# Side-chain changes in a nanobody against a Staphylococcus aureus pathogenicity island protein

The nanobody covers a patch of strands and loops on this Staphylococcus aureus pathogenicity island protein, where exposed hydrophobic side chains lie among acidic groups and lysines. All structures and outcomes here are computed, and none has been confirmed by experiment.

Target: MQNLLRTSVQENKIFQSLSSQTKSILLKKIMRYKKNDYLQFSTFEDTHISKQEFYILMSDLEDKKLVSKVLEVYSPYTKNSTGLILDEIIHFNDTLICDETDEDFEITPDNVKVKYKVII

Starting nanobody: QVQLQESGGGLVQPGGSLRLSCAASGRISDDDYMSWFRQAPGKEREFVAVAIWSDGSRFYADSVQGRFTVSRDDAKNTVYLQMNSLKPEDTAVYYCAIGTREDSTYRYQYWGQGTQVTVSS

Backbone model:
């Protein structure tokens, strides 16, 4: 599992185009992730990978069934995570009732954070 | 009709460990999420961890990733939060809750009473 994730990252064309320093730091970080851990861009900012490069890499890993996109829902009222984790875009426009305010809101791209669950 | 009861809280030194339990009375659906929240004095309640019944997925707030582990025991209808490498900022009342989905609406419908965790020298 860890070897497959590392190997798949090393073979990715966007990864191969990165600086030697960025490659080294990124691989060291990637190797610490286990099944059911979550990858997100903010954790990788110190590697100097761009947001676009990170998501292209994640899309490749998703195509290879190594990670799966998830959506963490945030409350527009508290700005905190609600702990609701969605795995499909079919849940957009569903409603979440904020437990602190008893007010509801629609689940839209503006109130989710994209993360990638390690599935292998 | 689900009732939740947390236990396992207490006083522990920094770097220590505790295991919280959340016992459920009543049926938990495969579509439900069992989550841990915490609330420190003067702060808003914040998400800590979630266990998803249907596929066994687990998700953690960034502040506890790598230190906390959620697990479940289906035979006892109980969810656990193993807390390692505890820090003073983990001091809070910890709640378990069940998130439900009904008619395209999500809600944390059932809550426990909370258990106090104090991390102090």
């Amino acid at each position: 599992m860890q070897n497959l994730l590392r190997t798949s990252v090393q073979e990715n064309k966007i990864f191969q185009s990165l600086s030697s320093q960025t490659k080294s730091i990124l691989l060291k970080k990637i190797m610490r992730y286990k099944k059911n851990d979550y990858l997100q861009f903010s954790t990788f900012e110190d590697t100097h990978i761009s947001k676009q490069e990170f998501y292209i890499l994640m899309s490749d890993l998703e195509d290879k069934k190594l990670v799966s996109k998830v959506l963490e829902v945030y409350s527009p009222y508290t700005k905190n995570s609600t702990g609701l984790i969605l795995d499909e875009i079919i849940h957009f426009n569903d409603t979440l009732i904020c437990d602190e305010t008893d007010e509801d809101f629609e689940i839209t791209p503006d109130n989710v954070k994209v993360k990638y669950k390690v599935i292998i | 009709q689900v009732q939740l009861q947390e236990s396992g809280g207490g006083l522990v030194q920094p770097g220590g460990s505790l295991r919280l339990s959340c016992a459920a009375s009543g049926r938990i659906s495969d579509d439900d999420y069992m989550s841990w929240f915490r609330q420190a004095p003067g702060k808003e309640r914040e998400f800590v961890a979630v266990a998803i019944w249907s596929d066994g997925s687990r998700f953690y707030a960034d502040s506890v990733q790598g230190r906390f582990t959620v697990s479940r025991d289906d035979a006892k209808n109980t969810v656990y939060l193993q807390m390692n490498s505890l820090k003073p900022e983990d001091t809070a009342v910890y709640y378990c809750a069940i998130g439900t989905r009904e008619d395209s609406t999500y809600r944390y419908q059932y809550w426990g009473q909370g258990t106090q965790v104090t991390v102090s020298s």

Numbering is sequential along each chain, with no antibody scheme. Changes are always in the binder, and each mutant is compared with the working design, the best so far.

## 1. Y33->R and D103->G

Y33 in CDR1 rests on target L84, while D103 in CDR3 has no steady partner. This mutant is predicted to bind about as tightly as the working design. R33 only grazes target L84 and I85, and G103 stays unengaged, so the pair seems to add little. Neither change is kept.

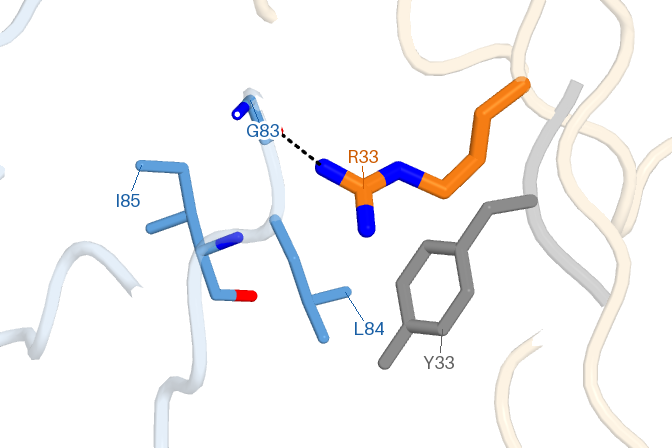
Y33->R near target G83, L84 and I85, with the old side chain gray, the new one orange and target residues blue. Dashes in these pictures mark polar contacts in a single prediction; only those that persist from model to model count as bonds in the text.

## 2. Y33->D and R107->K

Y33 lies against target L84, and R107 in CDR3 against target I97. After these changes, the modelled complex is far less stable. No reliable pose emerges, and both are dropped. A short carboxylate may suit the leucine poorly, but the lysine could also be responsible.

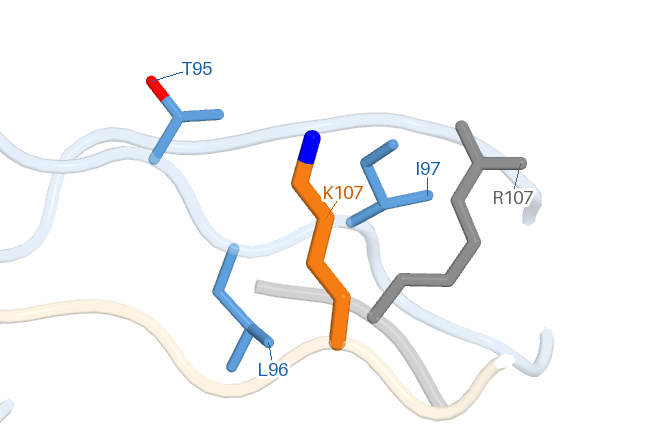
R107->K laid onto the earlier pose, beside target T95, L96 and I97.

## 3. Y33->R and I52->F

Y33 again starts on target L84, and I52 in CDR2 makes no lasting contact. The binder with both changes is predicted to outbind the working design. R33 leans on L84, and F52 reaches target I85. The larger ring plausibly covers hydrophobic surface that isoleucine misses, although its effect is not isolated. Both are carried forward.

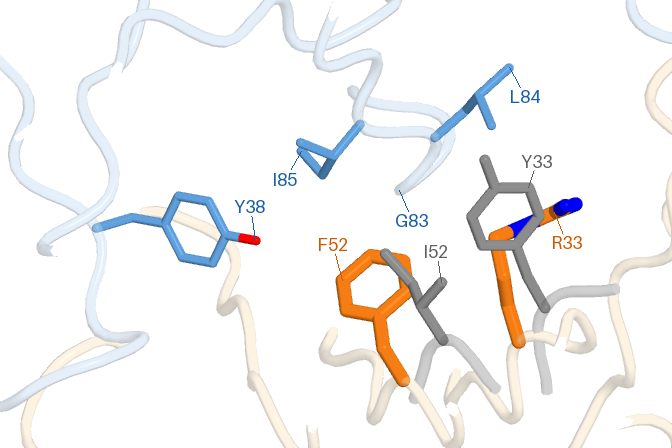
Y33->R and I52->F with target Y38, G83, L84 and I85.

## 4. Y108->H

Y108 in CDR3 touches target T82 and L96 and hydrogen bonds to the backbone of T82 and I97. The mutant appears, in prediction, to bind more strongly. H108 trades those contacts for hydrogen bonds with target D99. Binder W111 now rests on D99 too, while binder R107 loses its salt bridge there. A compact hydrogen-bonding ring probably suits this acidic loop, and H108 stays.

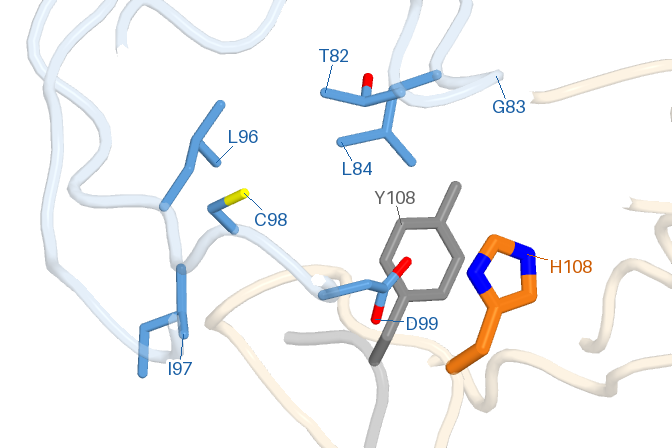
Y108->H among target T82, G83, L84, L96, I97 and D99.

## 5. R33->Y and F52->L

R33 and F52 cover the target neighbors L84 and I85, respectively. This variant is predicted to bind far less tightly. It has no dependable pose and is discarded. Since the starting design accommodates Y33, losing the ring at 52 is a reasonable suspect, but the changes cannot be separated.

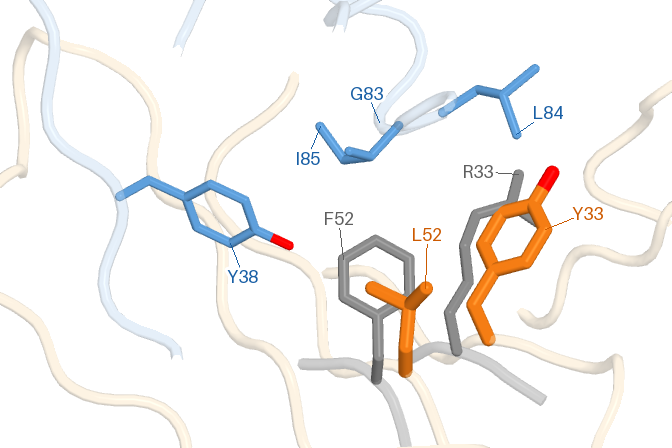
R33->Y and F52->L near target Y38, G83, L84 and I85.

## 6. R33->H and T105->Q

R33 contacts target L84, and T105 in CDR3 sits against target I97. The computed complex is much less stable with these changes. Its pose is uncertain, so neither is kept. Histidine may lack arginine's reach, or glutamine may support the CDR3 strand less well than β-branched threonine.

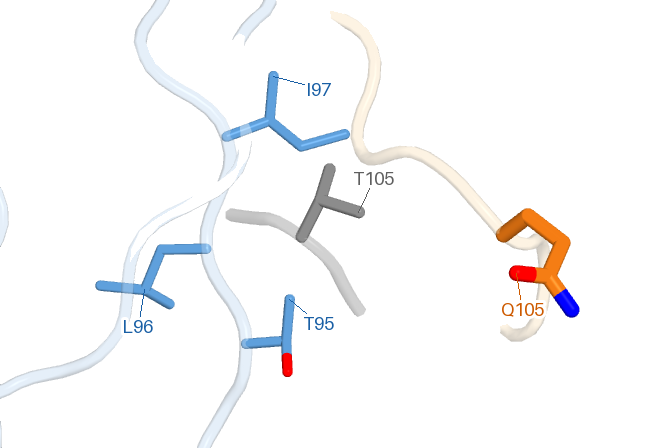
T105->Q overlaid on the earlier pose, with target T95, L96 and I97.

## 7. F59->I

F59 in CDR2 nestles among target Y38, E72, I85 and K115. The binder with isoleucine is predicted to underperform the working design by a wide margin. No trustworthy pose is found, and F59 stays. Hydrophobicity alone seems insufficient here, probably because it takes a broad, flat ring to span these side chains.

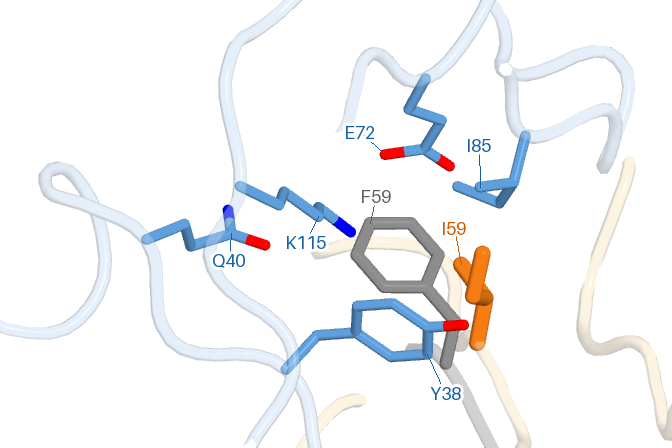
F59->I beside target Y38, Q40, E72, I85 and K115.

## 8. G99->L and D103->G

Neither of these CDR3 residues has a steady target contact. The prediction suggests that the mutant binds more strongly. Binder L99 brushes target L84 and L96, while G103 remains out of contact. Binder R33 gains a hydrogen bond to the backbone of target I85, and binder T105 gains one to target T95. Leucine may fill space while glycine eases the loop's turn, though neither can be credited alone. Both join the working design.

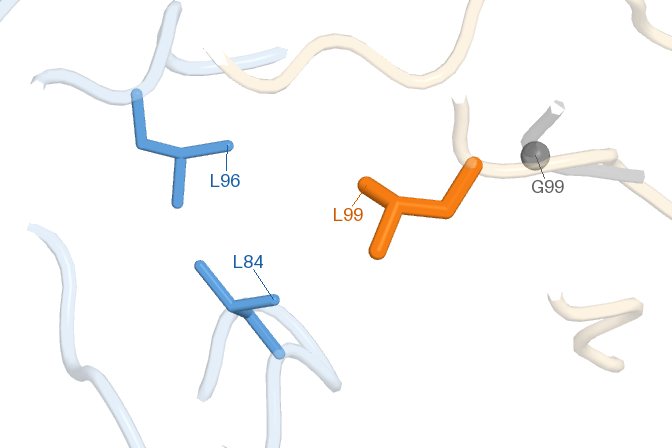
G99->L next to target L84 and L96.

## 9. F59->Y and S104->P

F59 sits among target Y38, E72, I85 and K115. S104 in CDR3 touches target D94 and pairs with the backbone of T95. The variant is expected to bind about as tightly as the working design. All those contacts survive, and Y59 adds a hydrogen bond to E72 with no net benefit to the pair. The preserved ring and backbone pairing probably explain the tolerance. Neither change is adopted.

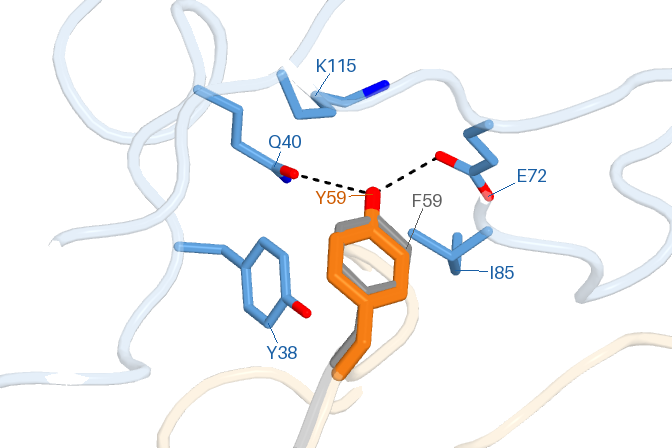
F59->Y with target Y38, Q40, E72, I85 and K115.

## 10. S104->T

S104 lies on target D94 and shares a backbone hydrogen bond with T95. With threonine, the modelled complex is about equally stable. T104 makes the same contacts, suggesting that this position works mainly through its backbone. Serine stays.

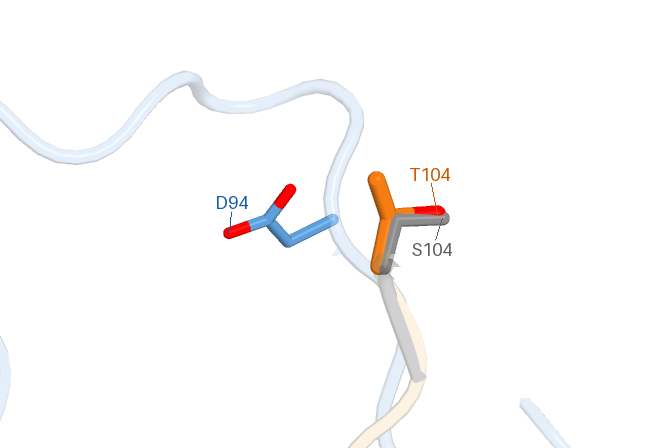
S104->T beside target D94.

## 11. V50->R and Y106->R

V50 in CDR2 skims target G83 and I85. Y106 in CDR3 contacts target L84, L86, D94, L96 and I107, hydrogen bonds to H91, and pairs with the backbone of T95 and I97. This binder is predicted to fall far short of the working design. It lacks a credible pose and is dropped. Either arginine could be at fault, since both would bring charge into largely nonpolar surroundings.

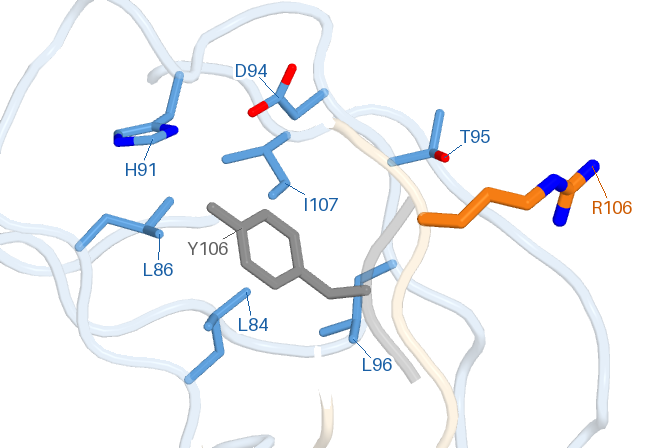
Y106->R placed on the earlier pose, among target L84, L86, H91, D94, T95, L96 and I107.

## 12. D55->Y

D55 in CDR2 forms a salt bridge with target K117. It seems from the prediction that the mutant binds less strongly. Y55 finds no steady partner, and although binder S57 picks up a hydrogen bond to K117, that apparently does not replace the charge pair. D55 is retained.

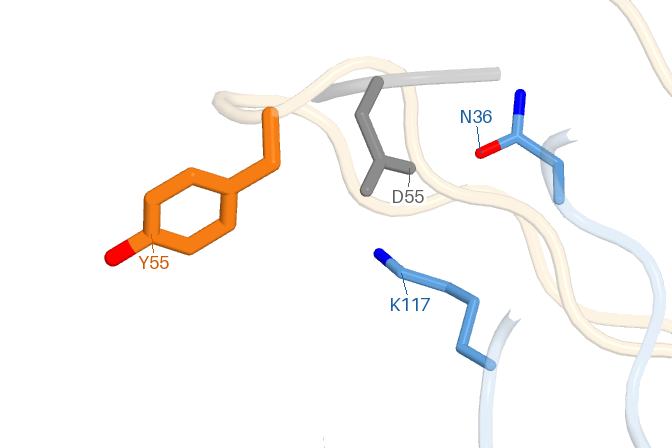
D55->Y near target N36 and K117.

## 13. R58->V

R58 in CDR2 makes only glancing contact with target N36 and Y38. The valine variant is predicted to bind more tightly. V58 itself just grazes Y38, but neighboring binder S57 now rests on that tyrosine and hydrogen bonds to it. The benefit may be indirect, with a β-branched residue steadying the CDR2 strand. V58 is carried forward.

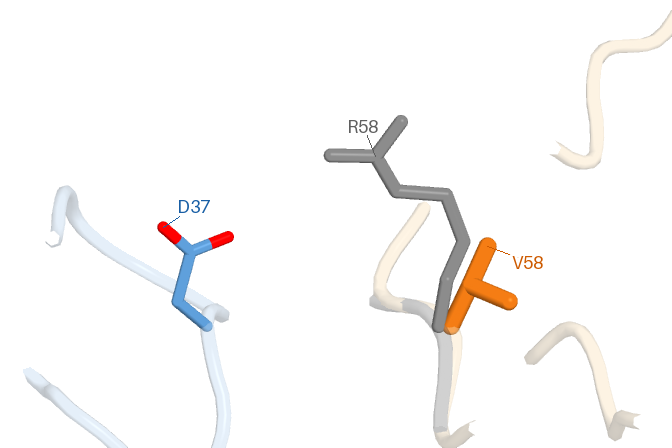
R58->V near target D37.

## 14. Y106->V and H108->Q

Y106 contacts target L84, L86, D94, L96 and I107 and pairs with the backbone of T95 and I97. H108 hydrogen bonds to target D99. Following these changes, the computed complex is far less stable. V106 keeps the backbone pairing but otherwise touches only L96, Q108 hardly reaches D99, and the pose shifts. Backbone pairing seems unable to compensate for the lost side-chain contacts, though each change's share is unknown. Both are discarded.

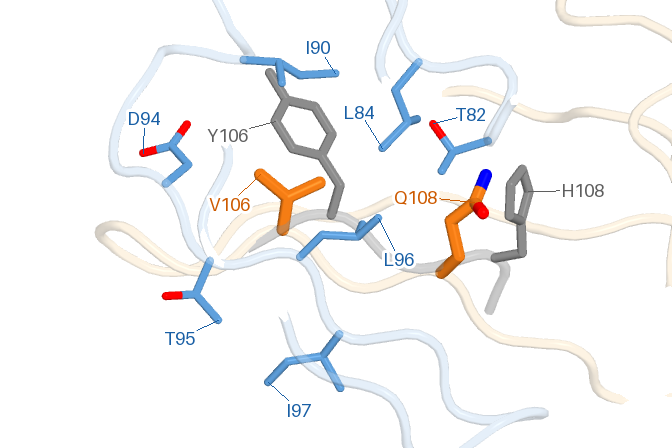
Y106->V and H108->Q with target T82, L84, I90, D94, T95, L96 and I97.

## 15. V50->I

V50 lightly touches target G83 and I85. The binder with isoleucine is predicted to underperform the working design. I50 presses on G83, while binder S57 loses its packing against target Y38. The extra carbon may nudge CDR2 out of place, so valine stays.

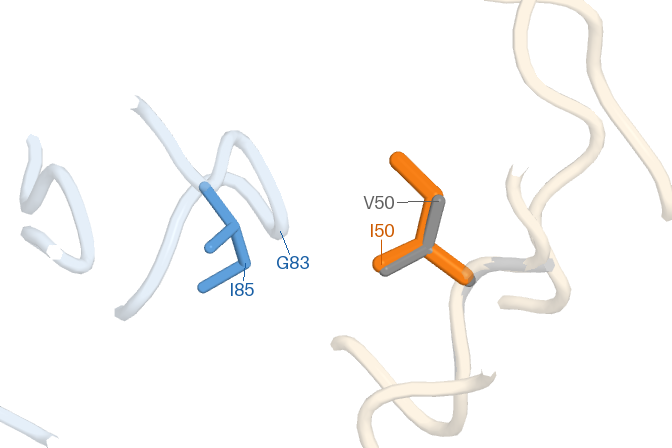
V50->I beside target G83 and I85.

## 16. S57->W

S57 in CDR2 touches target N36 and Y38 and hydrogen bonds to the latter. The mutant appears to bind less strongly in the prediction. W57 keeps that bond and spreads over target Y38, V70, I85 and K117. However, binder D55 loses its backbone hydrogen bond to target N36, and framework E44 and R45 lose contacts with target E100. The bulky ring may tilt the binder, costing more than it adds. S57 is retained.

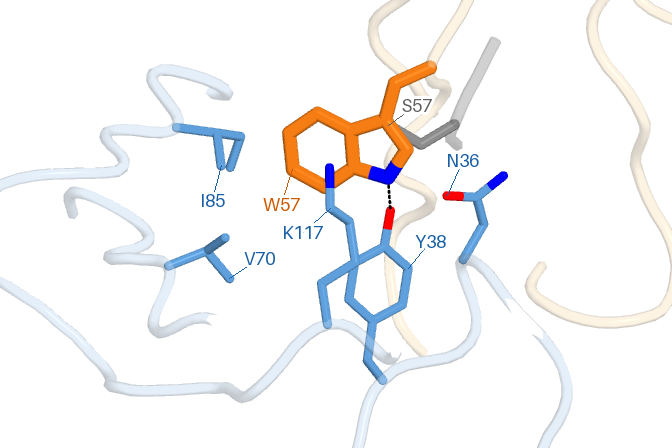
S57->W among target N36, Y38, V70, I85 and K117.

## What this target wants from a binder

The best design overall comes from mutant 13 and is predicted to bind far better than the start. It carries Y33->R, I52->F, R58->V, G99->L, D103->G and Y108->H.

Final nanobody: QVQLQESGGGLVQPGGSLRLSCAASGRISDDDRMSWFRQAPGKEREFVAVAFWSDGSVFYADSVQGRFTVSRDDAKNTVYLQMNSLKPEDTAVYYCAILTREGSTYRHQYWGQGTQVTVSS

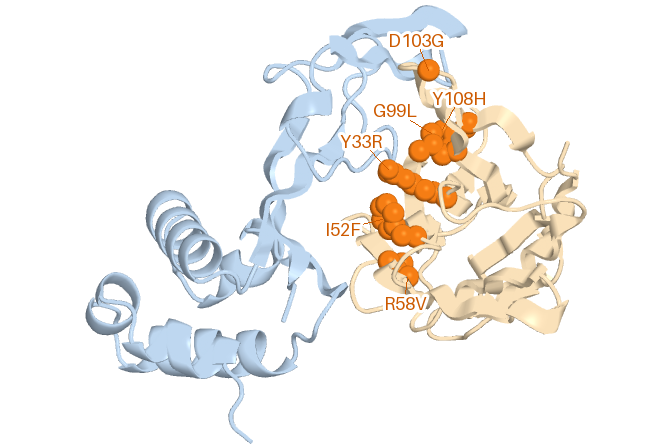
The final complex, with the target pale blue, the binder pale orange and side chains that differ from the start as orange spheres.

The predictions favor two aromatic anchors. Binder Y106 covers target L84, L86, L96 and I107 while CDR3 pairs with the backbone of target T95 and I97. Binder position 59 needs a ring, phenylalanine or apparently tyrosine, against target Y38, E72, I85 and K115. Between them, the favored combination puts binder F52 on target I85 and binder R33 at that residue's backbone.

Around the edge, the predictions favor matched polar partners: an acid at binder 55 for target K117, and histidine at binder 108 for target D99. Binder R101 pairs with target D94, and framework E44 and R45 meet target N80 and E100, though these positions are untested. Valine is preferred over arginine at binder 58, and binder 104 tolerates small substitutions.

The predictions argue against replacing the anchors with smaller aliphatic residues, putting charge into the hydrophobic center, or adding bulk at binder 50 and 57, where extra local contact comes with losses elsewhere.